# Fitting a minibinder to alpha-tubulin N-acetyltransferase

Our target was alpha-tubulin N-acetyltransferase from Plasmodium knowlesi.

Target sequence: MNIPPEKMHNLEIKKHSRVDLLLLRSSDFHSFRKLQRDVDEMGLLSSTEQHLSGILTTLDNITDQDNTLYCLTQEGELIGMLKIGTKRLYLYNGKDLHCRSCACLLDFYIQRNFRKRGLGLELFNFMLKDKAISPSRLCYDNPSYKLQSFLKKHFSPCALIKQPNNFVIFAEYFGEPEMGPFGQ

Starting binder: LSRAERRRILRRKRKFERQIAKVKRQLAEIRKEAAAGPSAEIARRFNERFLELGRIKQERLDLEEQL

This is the structural model for those sequences.
Amino acid sequence: MNIPPEKMHNLEIKKHSRVDLLLLRSSDFHSFRKLQRDVDEMGLLSSTEQHLSGILTTLDNITDQDNTLYCLTQEGELIGMLKIGTKRLYLYNGKDLHCRSCACLLDFYIQRNFRKRGLGLELFNFMLKDKAISPSRLCYDNPSYKLQSFLKKHFSPCALIKQPNNFVIFAEYFGEPEMGPFGQ
Amino acid sequence: LSRAERRRILRRKRKFERQIAKVKRQLAEIRKEAAAGPSAEIARRFNERFLELGRIKQERLDLEEQL
Repeated sequence: MNIPPEKMHNLEIKKHSRVDLLLLRSSDFHSFRKLQRDVDEMGLLSSTEQHLSGILTTLDNITDQDNTLYCLTQEGELIGMLKIGTKRLYLYNGKDLHCRSCACLLDFYIQRNFRKRGLGLELFNFMLKDKAISPSRLCYDNPSYKLQSFLKKHFSPCALIKQPNNFVIFAEYFGEPEMGPFGQ
Repeated sequence: LSRAERRRILRRKRKFERQIAKVKRQLAEIRKEAAAGPSAEIARRFNERFLELGRIKQERLDLEEQL
């Protein structure tokens, strides 16, 4: 017997910028500490599943690095998170290496029991709307095969292009194909 | 950032700068080889060195941002 979709009730996505976290810490320290525990535990789960030697996401590094964290909760329980930030990257446009400030997807995790229910797409789309940005204008930090498949399925049949710095971009990242690929 | 940590970062940055200059010279030599007779092997070597240049430049940039 399949579990009905209505078990997805009480879903909420909350945005946490540096300013949001500083205000939360000063105005409601108990909620801040709960969020910190939940995020730091999920950051450990994310890094462990990816077999990383370090933790990519803690609540402290959102403030320290001026990132934005989107938290997906069900009935007050943290079940997914998405981290976005700005990084200076050398990107290859097919012709030259260009250093620029780039909007980056830095971490994206849904707890295993909540996958394959469209929740990742809802979280991602919430971020796209909040940042007013196209998925083709993001740089993806060392994306897993699952994330790459997700991007191809939902946003573009075009190729994902690995950059020398382990970031990945859509072929459309630089706009028109004639904008400056090397040897083209 | 401690004084010792800063000094270590600056030393590594200078190492990357030397590597960048070396890889640029290697790319120039491969371009000369390609002009004399292009081949798939020459293209493969060029691409490998070019990707390495990008990687090293990124590592230098990441170090600079720690200072």

Every structure and every effect on binding here was computed, so take them as a prediction model's plausible guesses rather than measurements.

## The second helix against the target's strands

Round one, L61Y in the binder, was predicted to weaken binding greatly. L61, on the binder's second helix, had rested against the target's strand residues R88 and Y90. With tyrosine there, the model could not place the binder reliably. Perhaps the ring was too bulky for a spot that suited leucine. The starting design remained the incumbent, our best so far.

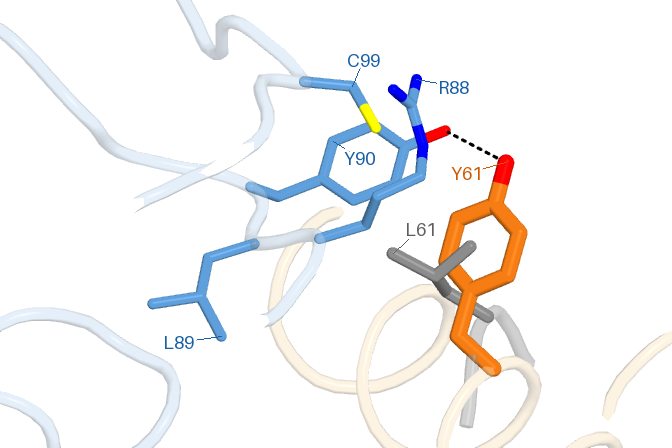
L61Y beside target R88, L89, Y90 and C99, with the old side chain gray, the new one orange and target residues blue. Throughout, dashed lines are the polar contacts of just the one model drawn; some don't hold up in repeat predictions, and the text doesn't count them.

Round two paired G54V with Q58I, and predicted affinity fell sharply, leaving no trustworthy pose. The binder's G54 had just grazed target L97 and P164, while its Q58 had hydrogen-bonded to target N165 and the backbone of R88 and Y90. Valine added bulk, and isoleucine's side chain could not make those bonds, so either might have been responsible.

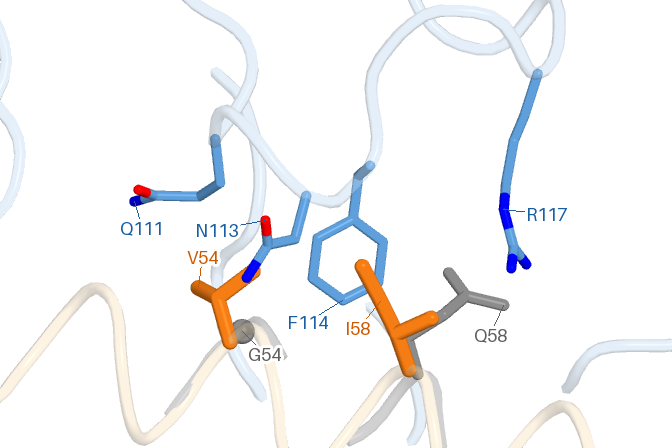
Q58I and G54V with target Q111, N113, F114 and R117, the old binder laid onto the new pose.

With F50V and L53N in place for round three, the binder was expected to bind less well. Its F50 had lain against target Y92, L97 and F182, and valine no longer reached F182, though N53 still met L97 as leucine had. Other binder residues picked up contacts with target F182 and P164, but Q58 lost its hydrogen bond to target N165. Thinner hydrophobic cover around target L97 may have contributed.

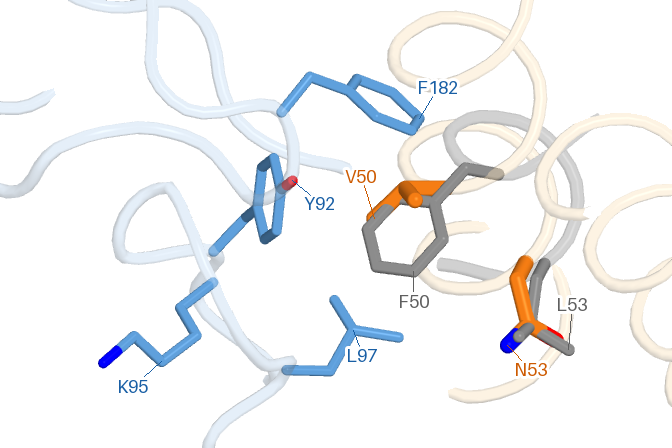
F50V and L53N near target Y92, K95, L97 and F182.

In round four, K57L and E65Q were predicted to strengthen binding slightly. Leucine leaned on target Y90 as lysine had, and position 65 only brushed target R88 before and after. The contacts offered no clear explanation, but both edits went into the new incumbent.

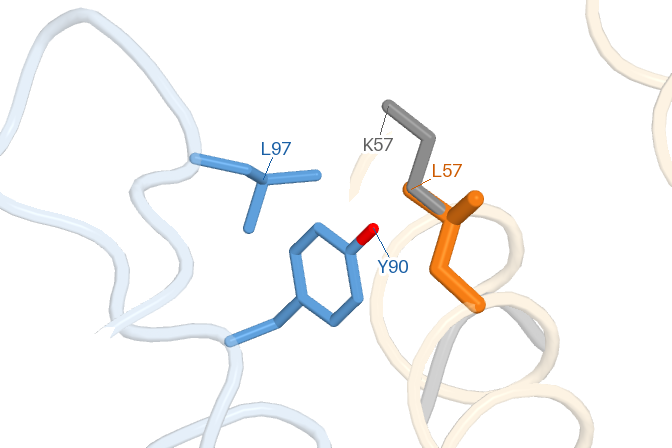
K57L beside target Y90 and L97.

## Around the target's Y90, Y92 and P164

Round five tried L51M, which left predicted affinity about where it was. Leucine had touched target P164. The longer methionine also reached Y92 and Q163, and the binder's N47 gained a hydrogen bond to target Y92. Notice that the extra contacts brought no clear benefit, and the incumbent stayed.

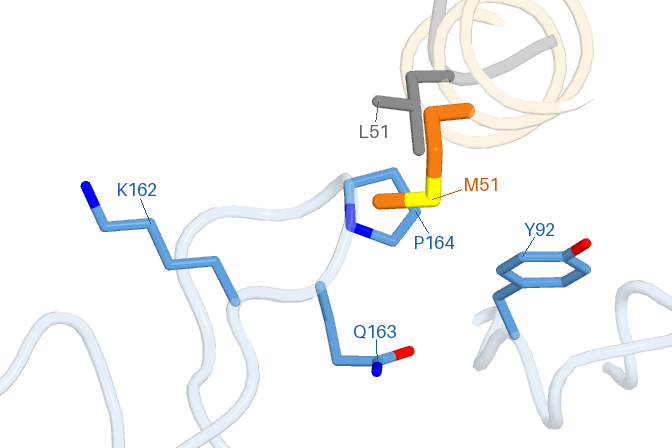
L51M among target Y92, K162, Q163 and P164.

With Q58N in round six, the modelled binder held on about as well as the incumbent. The shorter amide gave up the hydrogen bond to the target's R88 backbone but kept those to the Y90 backbone and N165. Meanwhile, binder N47 bonded to target Y92, and binder A43 met target Q184. Gains and losses may have cancelled, and the edit was not kept.

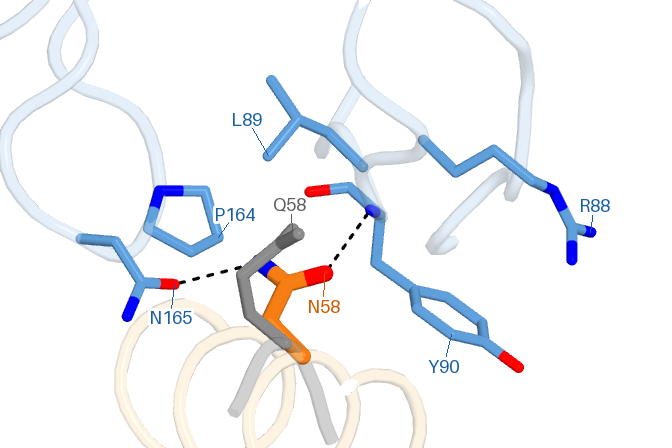
Q58N beside target R88, L89, Y90, P164 and N165.

Round seven combined F50M, L57K and Q58N, and binding was predicted to strengthen greatly. Methionine covered target Y92, D96 and L97, as phenylalanine had in the incumbent, and the restored lysine still lay along target Y90. Asparagine again bonded to the target's Y90 backbone and N165. Target Y92 also gained a hydrogen bond from binder N47 and packing from both N47 and L51.

Flexible methionine may have let the helix settle more comfortably. We cannot divide up the credit, though Q58N alone had made little difference. All three edits were carried forward, alongside E65Q.

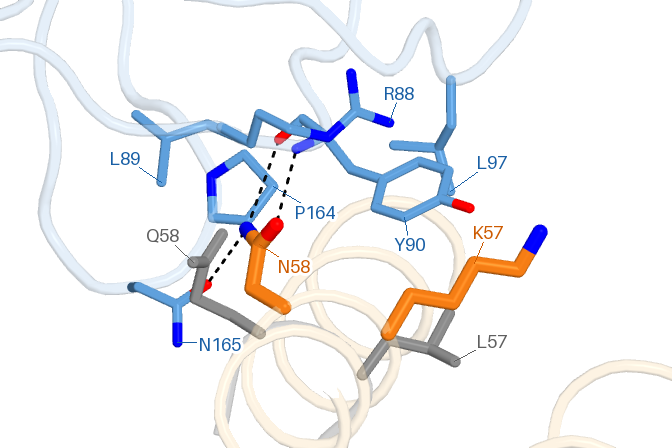
Q58N and L57K with target R88, L89, Y90, L97, P164 and N165.

Round eight brought L51K, R55L and R60M, and predicted affinity dropped steeply. In the incumbent, L51 had nestled among target Y92, K162, Q163 and P164, R55 had lain against target N165, and R60 had skimmed target Y90. The variant had no dependable pose. A new positive charge near target K162 was one possible cause, as was losing the arginine at 55.

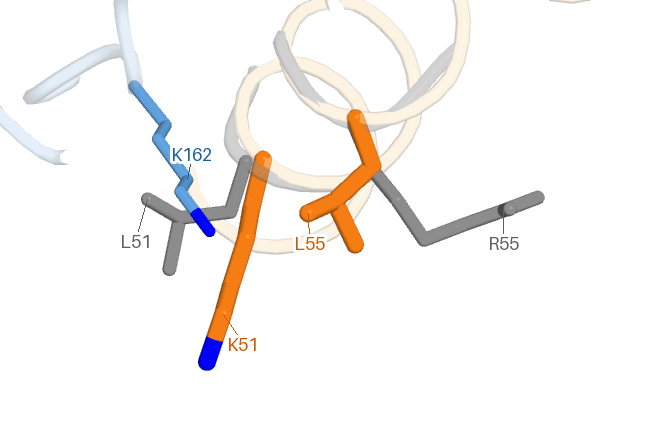
L51K and R55L with target K162, the old binder overlaid on the new pose.

With L51M alone in round nine, the binder was expected to bind worse. It adopted a different pose, in which position 51 left the target's Y92 and K162 to P164 for its S47, T48, S53 and G54. Recall that this same edit had been neutral in round five. The contacts did not explain the move, but the surrounding binder sequence evidently mattered.

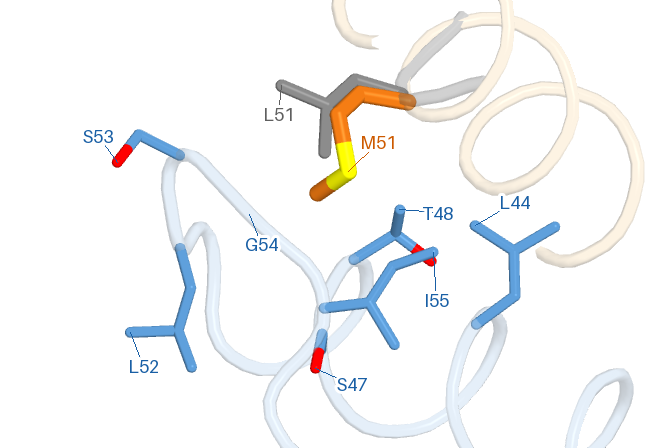
L51M near target S47, T48, S53 and G54, with the old binder superimposed on the new pose.

In round ten, N47W, R55I and N58Y were predicted to weaken binding severely, and no convincing pose emerged. The binder's N47 had hydrogen-bonded to target Y92 and Q184, its N58 had bonded to target N165 and the Y90 backbone, and its R55 had touched N165. Replacing compact amides with large rings probably disrupted both bonding and fit, although no single edit was isolated.

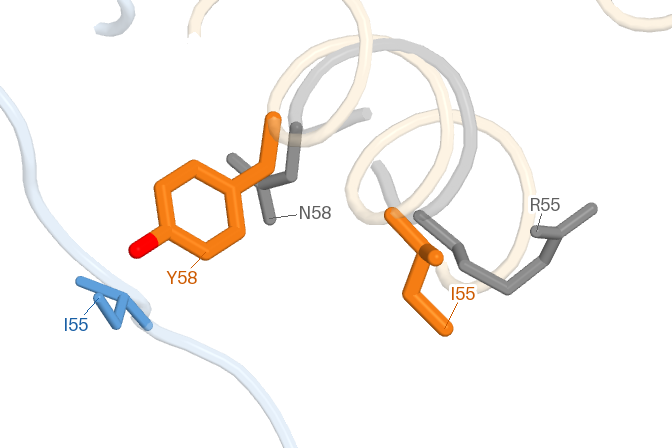
N58Y and R55I with the target's own I55, the old binder laid onto the new pose.

## The target's Y92 and the loop beside it

For round eleven's N47H, L51Q and E64I, computed affinity was far lower, and the binder's placement became uncertain. Its E64 had made no consistent target contact, whereas N47 and L51 had both touched target Y92. That pointed toward the edits at 47 and 51, without telling us which mattered.

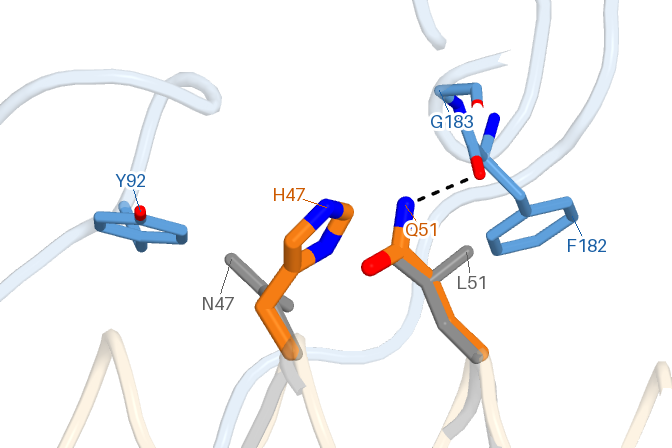
L51Q and N47H with target Y92, F182 and G183, the old binder overlaid on the new pose.

With only N47S in round twelve, the binder was predicted to hold the target less tightly. Serine lost asparagine's hydrogen bonds to target Y92 and Q184 and scarcely reached Y92 at all. Farther along the helix, binder L61 slipped off target Y90. Being polar was apparently not enough at 47, where the amide's reach and geometry seemed to count.

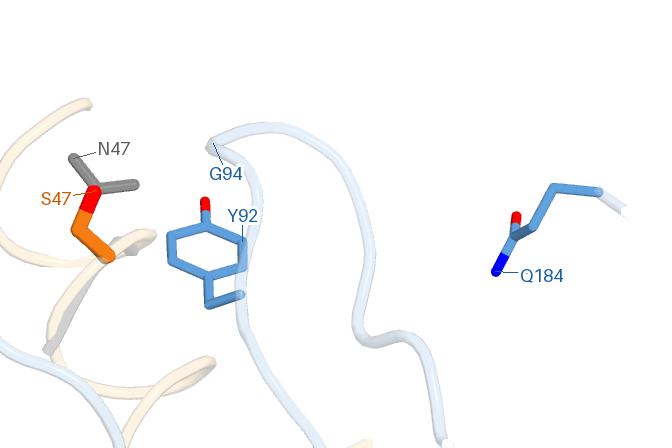
N47S beside target Y92, G94 and Q184.

Round thirteen, M50I in the binder, weakened modelled binding. Isoleucine kept contact with target Y92 and L97 but lost D96, and binder N47 and L51 traded their contacts with target Y92 for F182. Like the valine in round three, isoleucine branched close to the backbone, a shape that may have lacked the reach this position needed.

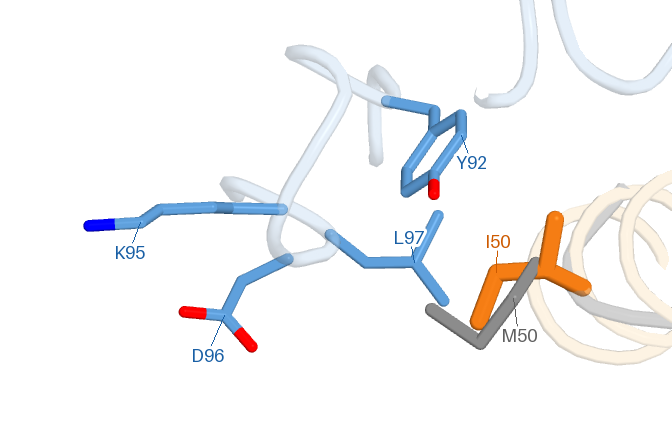
M50I against target Y92, K95, D96 and L97.

Round fourteen paired F46R with L51Q, and predicted affinity improved. The binder's F46 had rested on target P181 and F182, whereas arginine hydrogen-bonded to target Y92 and the backbone of loop residue K95. Glutamine retained leucine's packing against target Y92, Q163 and P164 and added a hydrogen bond to the K162 backbone.

Both long polar side chains had found backbone partners, which plausibly helped, though their shares could not be separated. Both entered the new incumbent. So glutamine at 51, part of the losing set in round eleven, could be accommodated in different company.

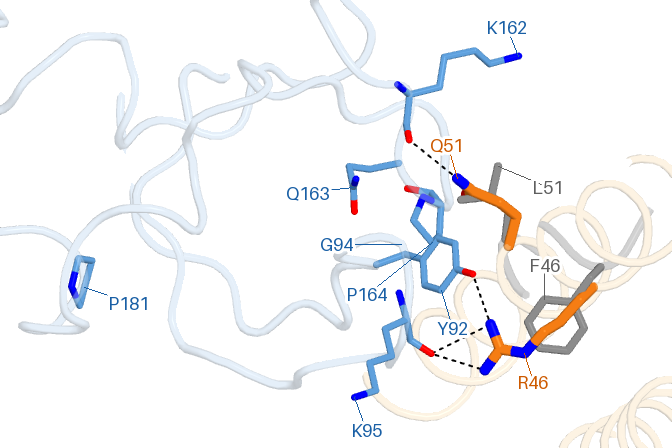
L51Q and F46R with target Y92, K95, K162, Q163, P164 and P181.

## Between the target's Y90, L97 and P164

With N47W, N58Y and L61W in round fifteen, the binder was expected to bind far worse, and the model settled on no reliable arrangement. The incumbent's asparagines had bonded to target Y92, N165 and the Y90 backbone, and its L61 had rested on target R88 and Y90. As in rounds one and ten, large rings may have overfilled sites suited to smaller side chains.

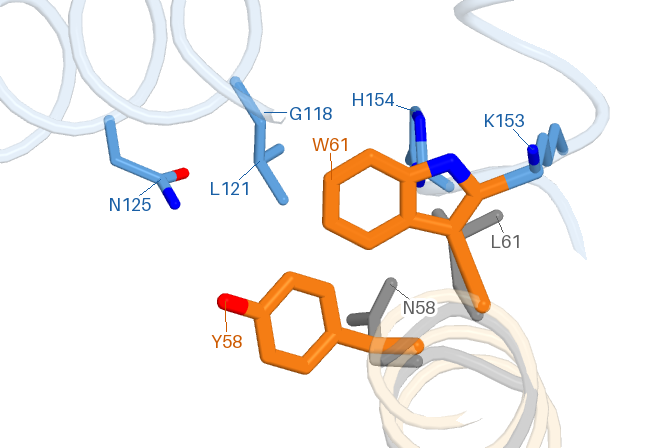
L61W and N58Y with target G118, L121, N125, K153 and H154, the old binder superimposed on the new pose.

In round sixteen, R7E, G54A and L61D were predicted to weaken binding greatly. Position 7, on the binder's first helix, had no lasting target contact either way. Alanine pressed against target Y90, L97 and P164, which glycine had only grazed, while aspartate largely gave up leucine's packing on target R88 and Y90.

Binder D62 gained a salt bridge to target K87, but binder R46 lost its bond to target Y92, and Q51 lost its bond to the target's K162 backbone and its contact with P164. The added methyl may have wedged the helix outward, or losing leucine may have loosened it.

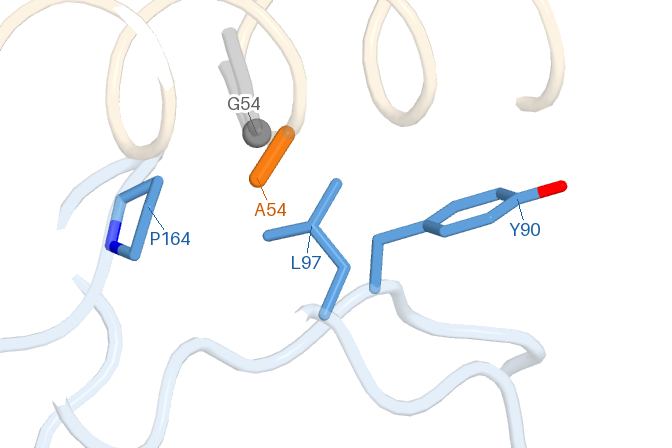
G54A between target Y90, L97 and P164.

Round seventeen made G54L on its own, and predicted affinity fell a long way, with no credible pose. Glycine had sat just within reach of target Y90, L97, P164 and N165. Its sparse contacts could have looked like a cavity to fill, but more likely the helix passed too close for a side chain. That reading also fit the variants carrying valine and alanine here.

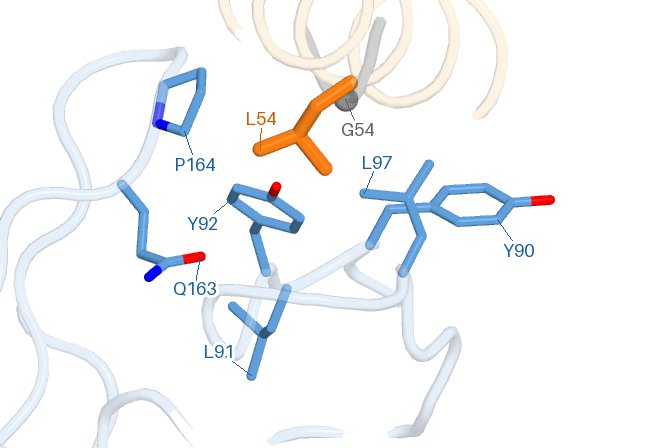
G54L among target Y90, L91, Y92, L97, Q163 and P164.

With Q51M in round eighteen, the binder was expected to bind slightly better, and it became the incumbent. Methionine kept glutamine's packing against target Y92, Q163 and P164 while giving up the bond to the K162 backbone. A less polar chain may have suited the tyrosine and proline rings, but only in the right setting, since methionine had been neutral or harmful when it replaced leucine in earlier designs.

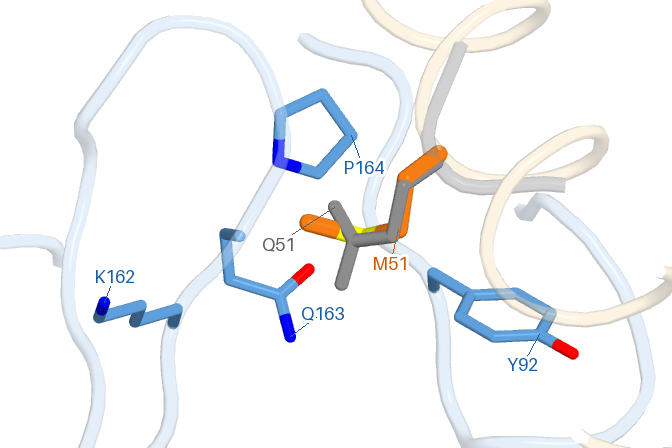
Q51M beside target Y92, K162, Q163 and P164.

## The interface as a whole

That incumbent was the best design overall. It carried F46R, F50M, L51M, Q58N and E65Q relative to the start and was predicted to bind far better, through a confidently modelled interface.

Final binder: LSRAERRRILRRKRKFERQIAKVKRQLAEIRKEAAAGPSAEIARRRNERMMELGRIKNERLDLEQQL

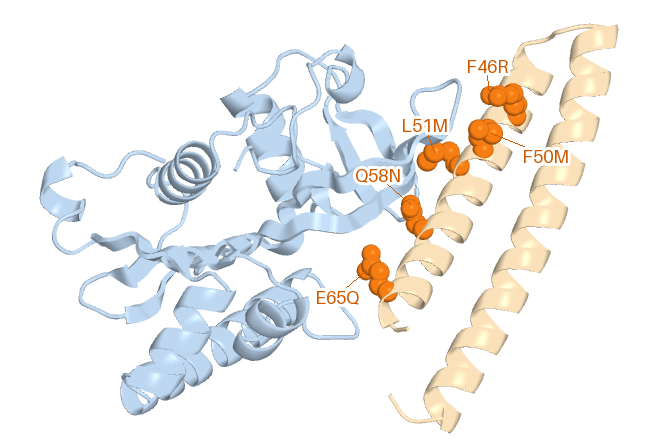
The whole final complex, with the target pale blue, the binder pale orange and side chains that differ from the start as orange spheres.

So what did this target want from a binder? The predictions favored a single helix face with well-placed hydrogen bonds. Arginine at 46 reached target Y92 and the K95 backbone, asparagine at 47 met Y92, and an amide at 58, asparagine in the best design, bonded to target N165 and the Y90 backbone.

Around those bonds, they favored flexible hydrophobic packing, with methionine at 50 over target Y92, D96 and L97 and, depending on its neighbours, methionine at 51 against Y92, Q163 and P164. The binder's L53, R55, K57 and L61 completed the face, resting respectively on target L97, N165, Y90, and R88 with Y90.

The predictions also favored keeping glycine at 54 and avoiding serine at 47, side chains branched near the backbone at 50, and a large ring at 61. Rings at 47 or 58, isoleucine at 58, lysine at 51 and aspartate at 61 looked unfavorable too, though we saw those only in combination with other edits.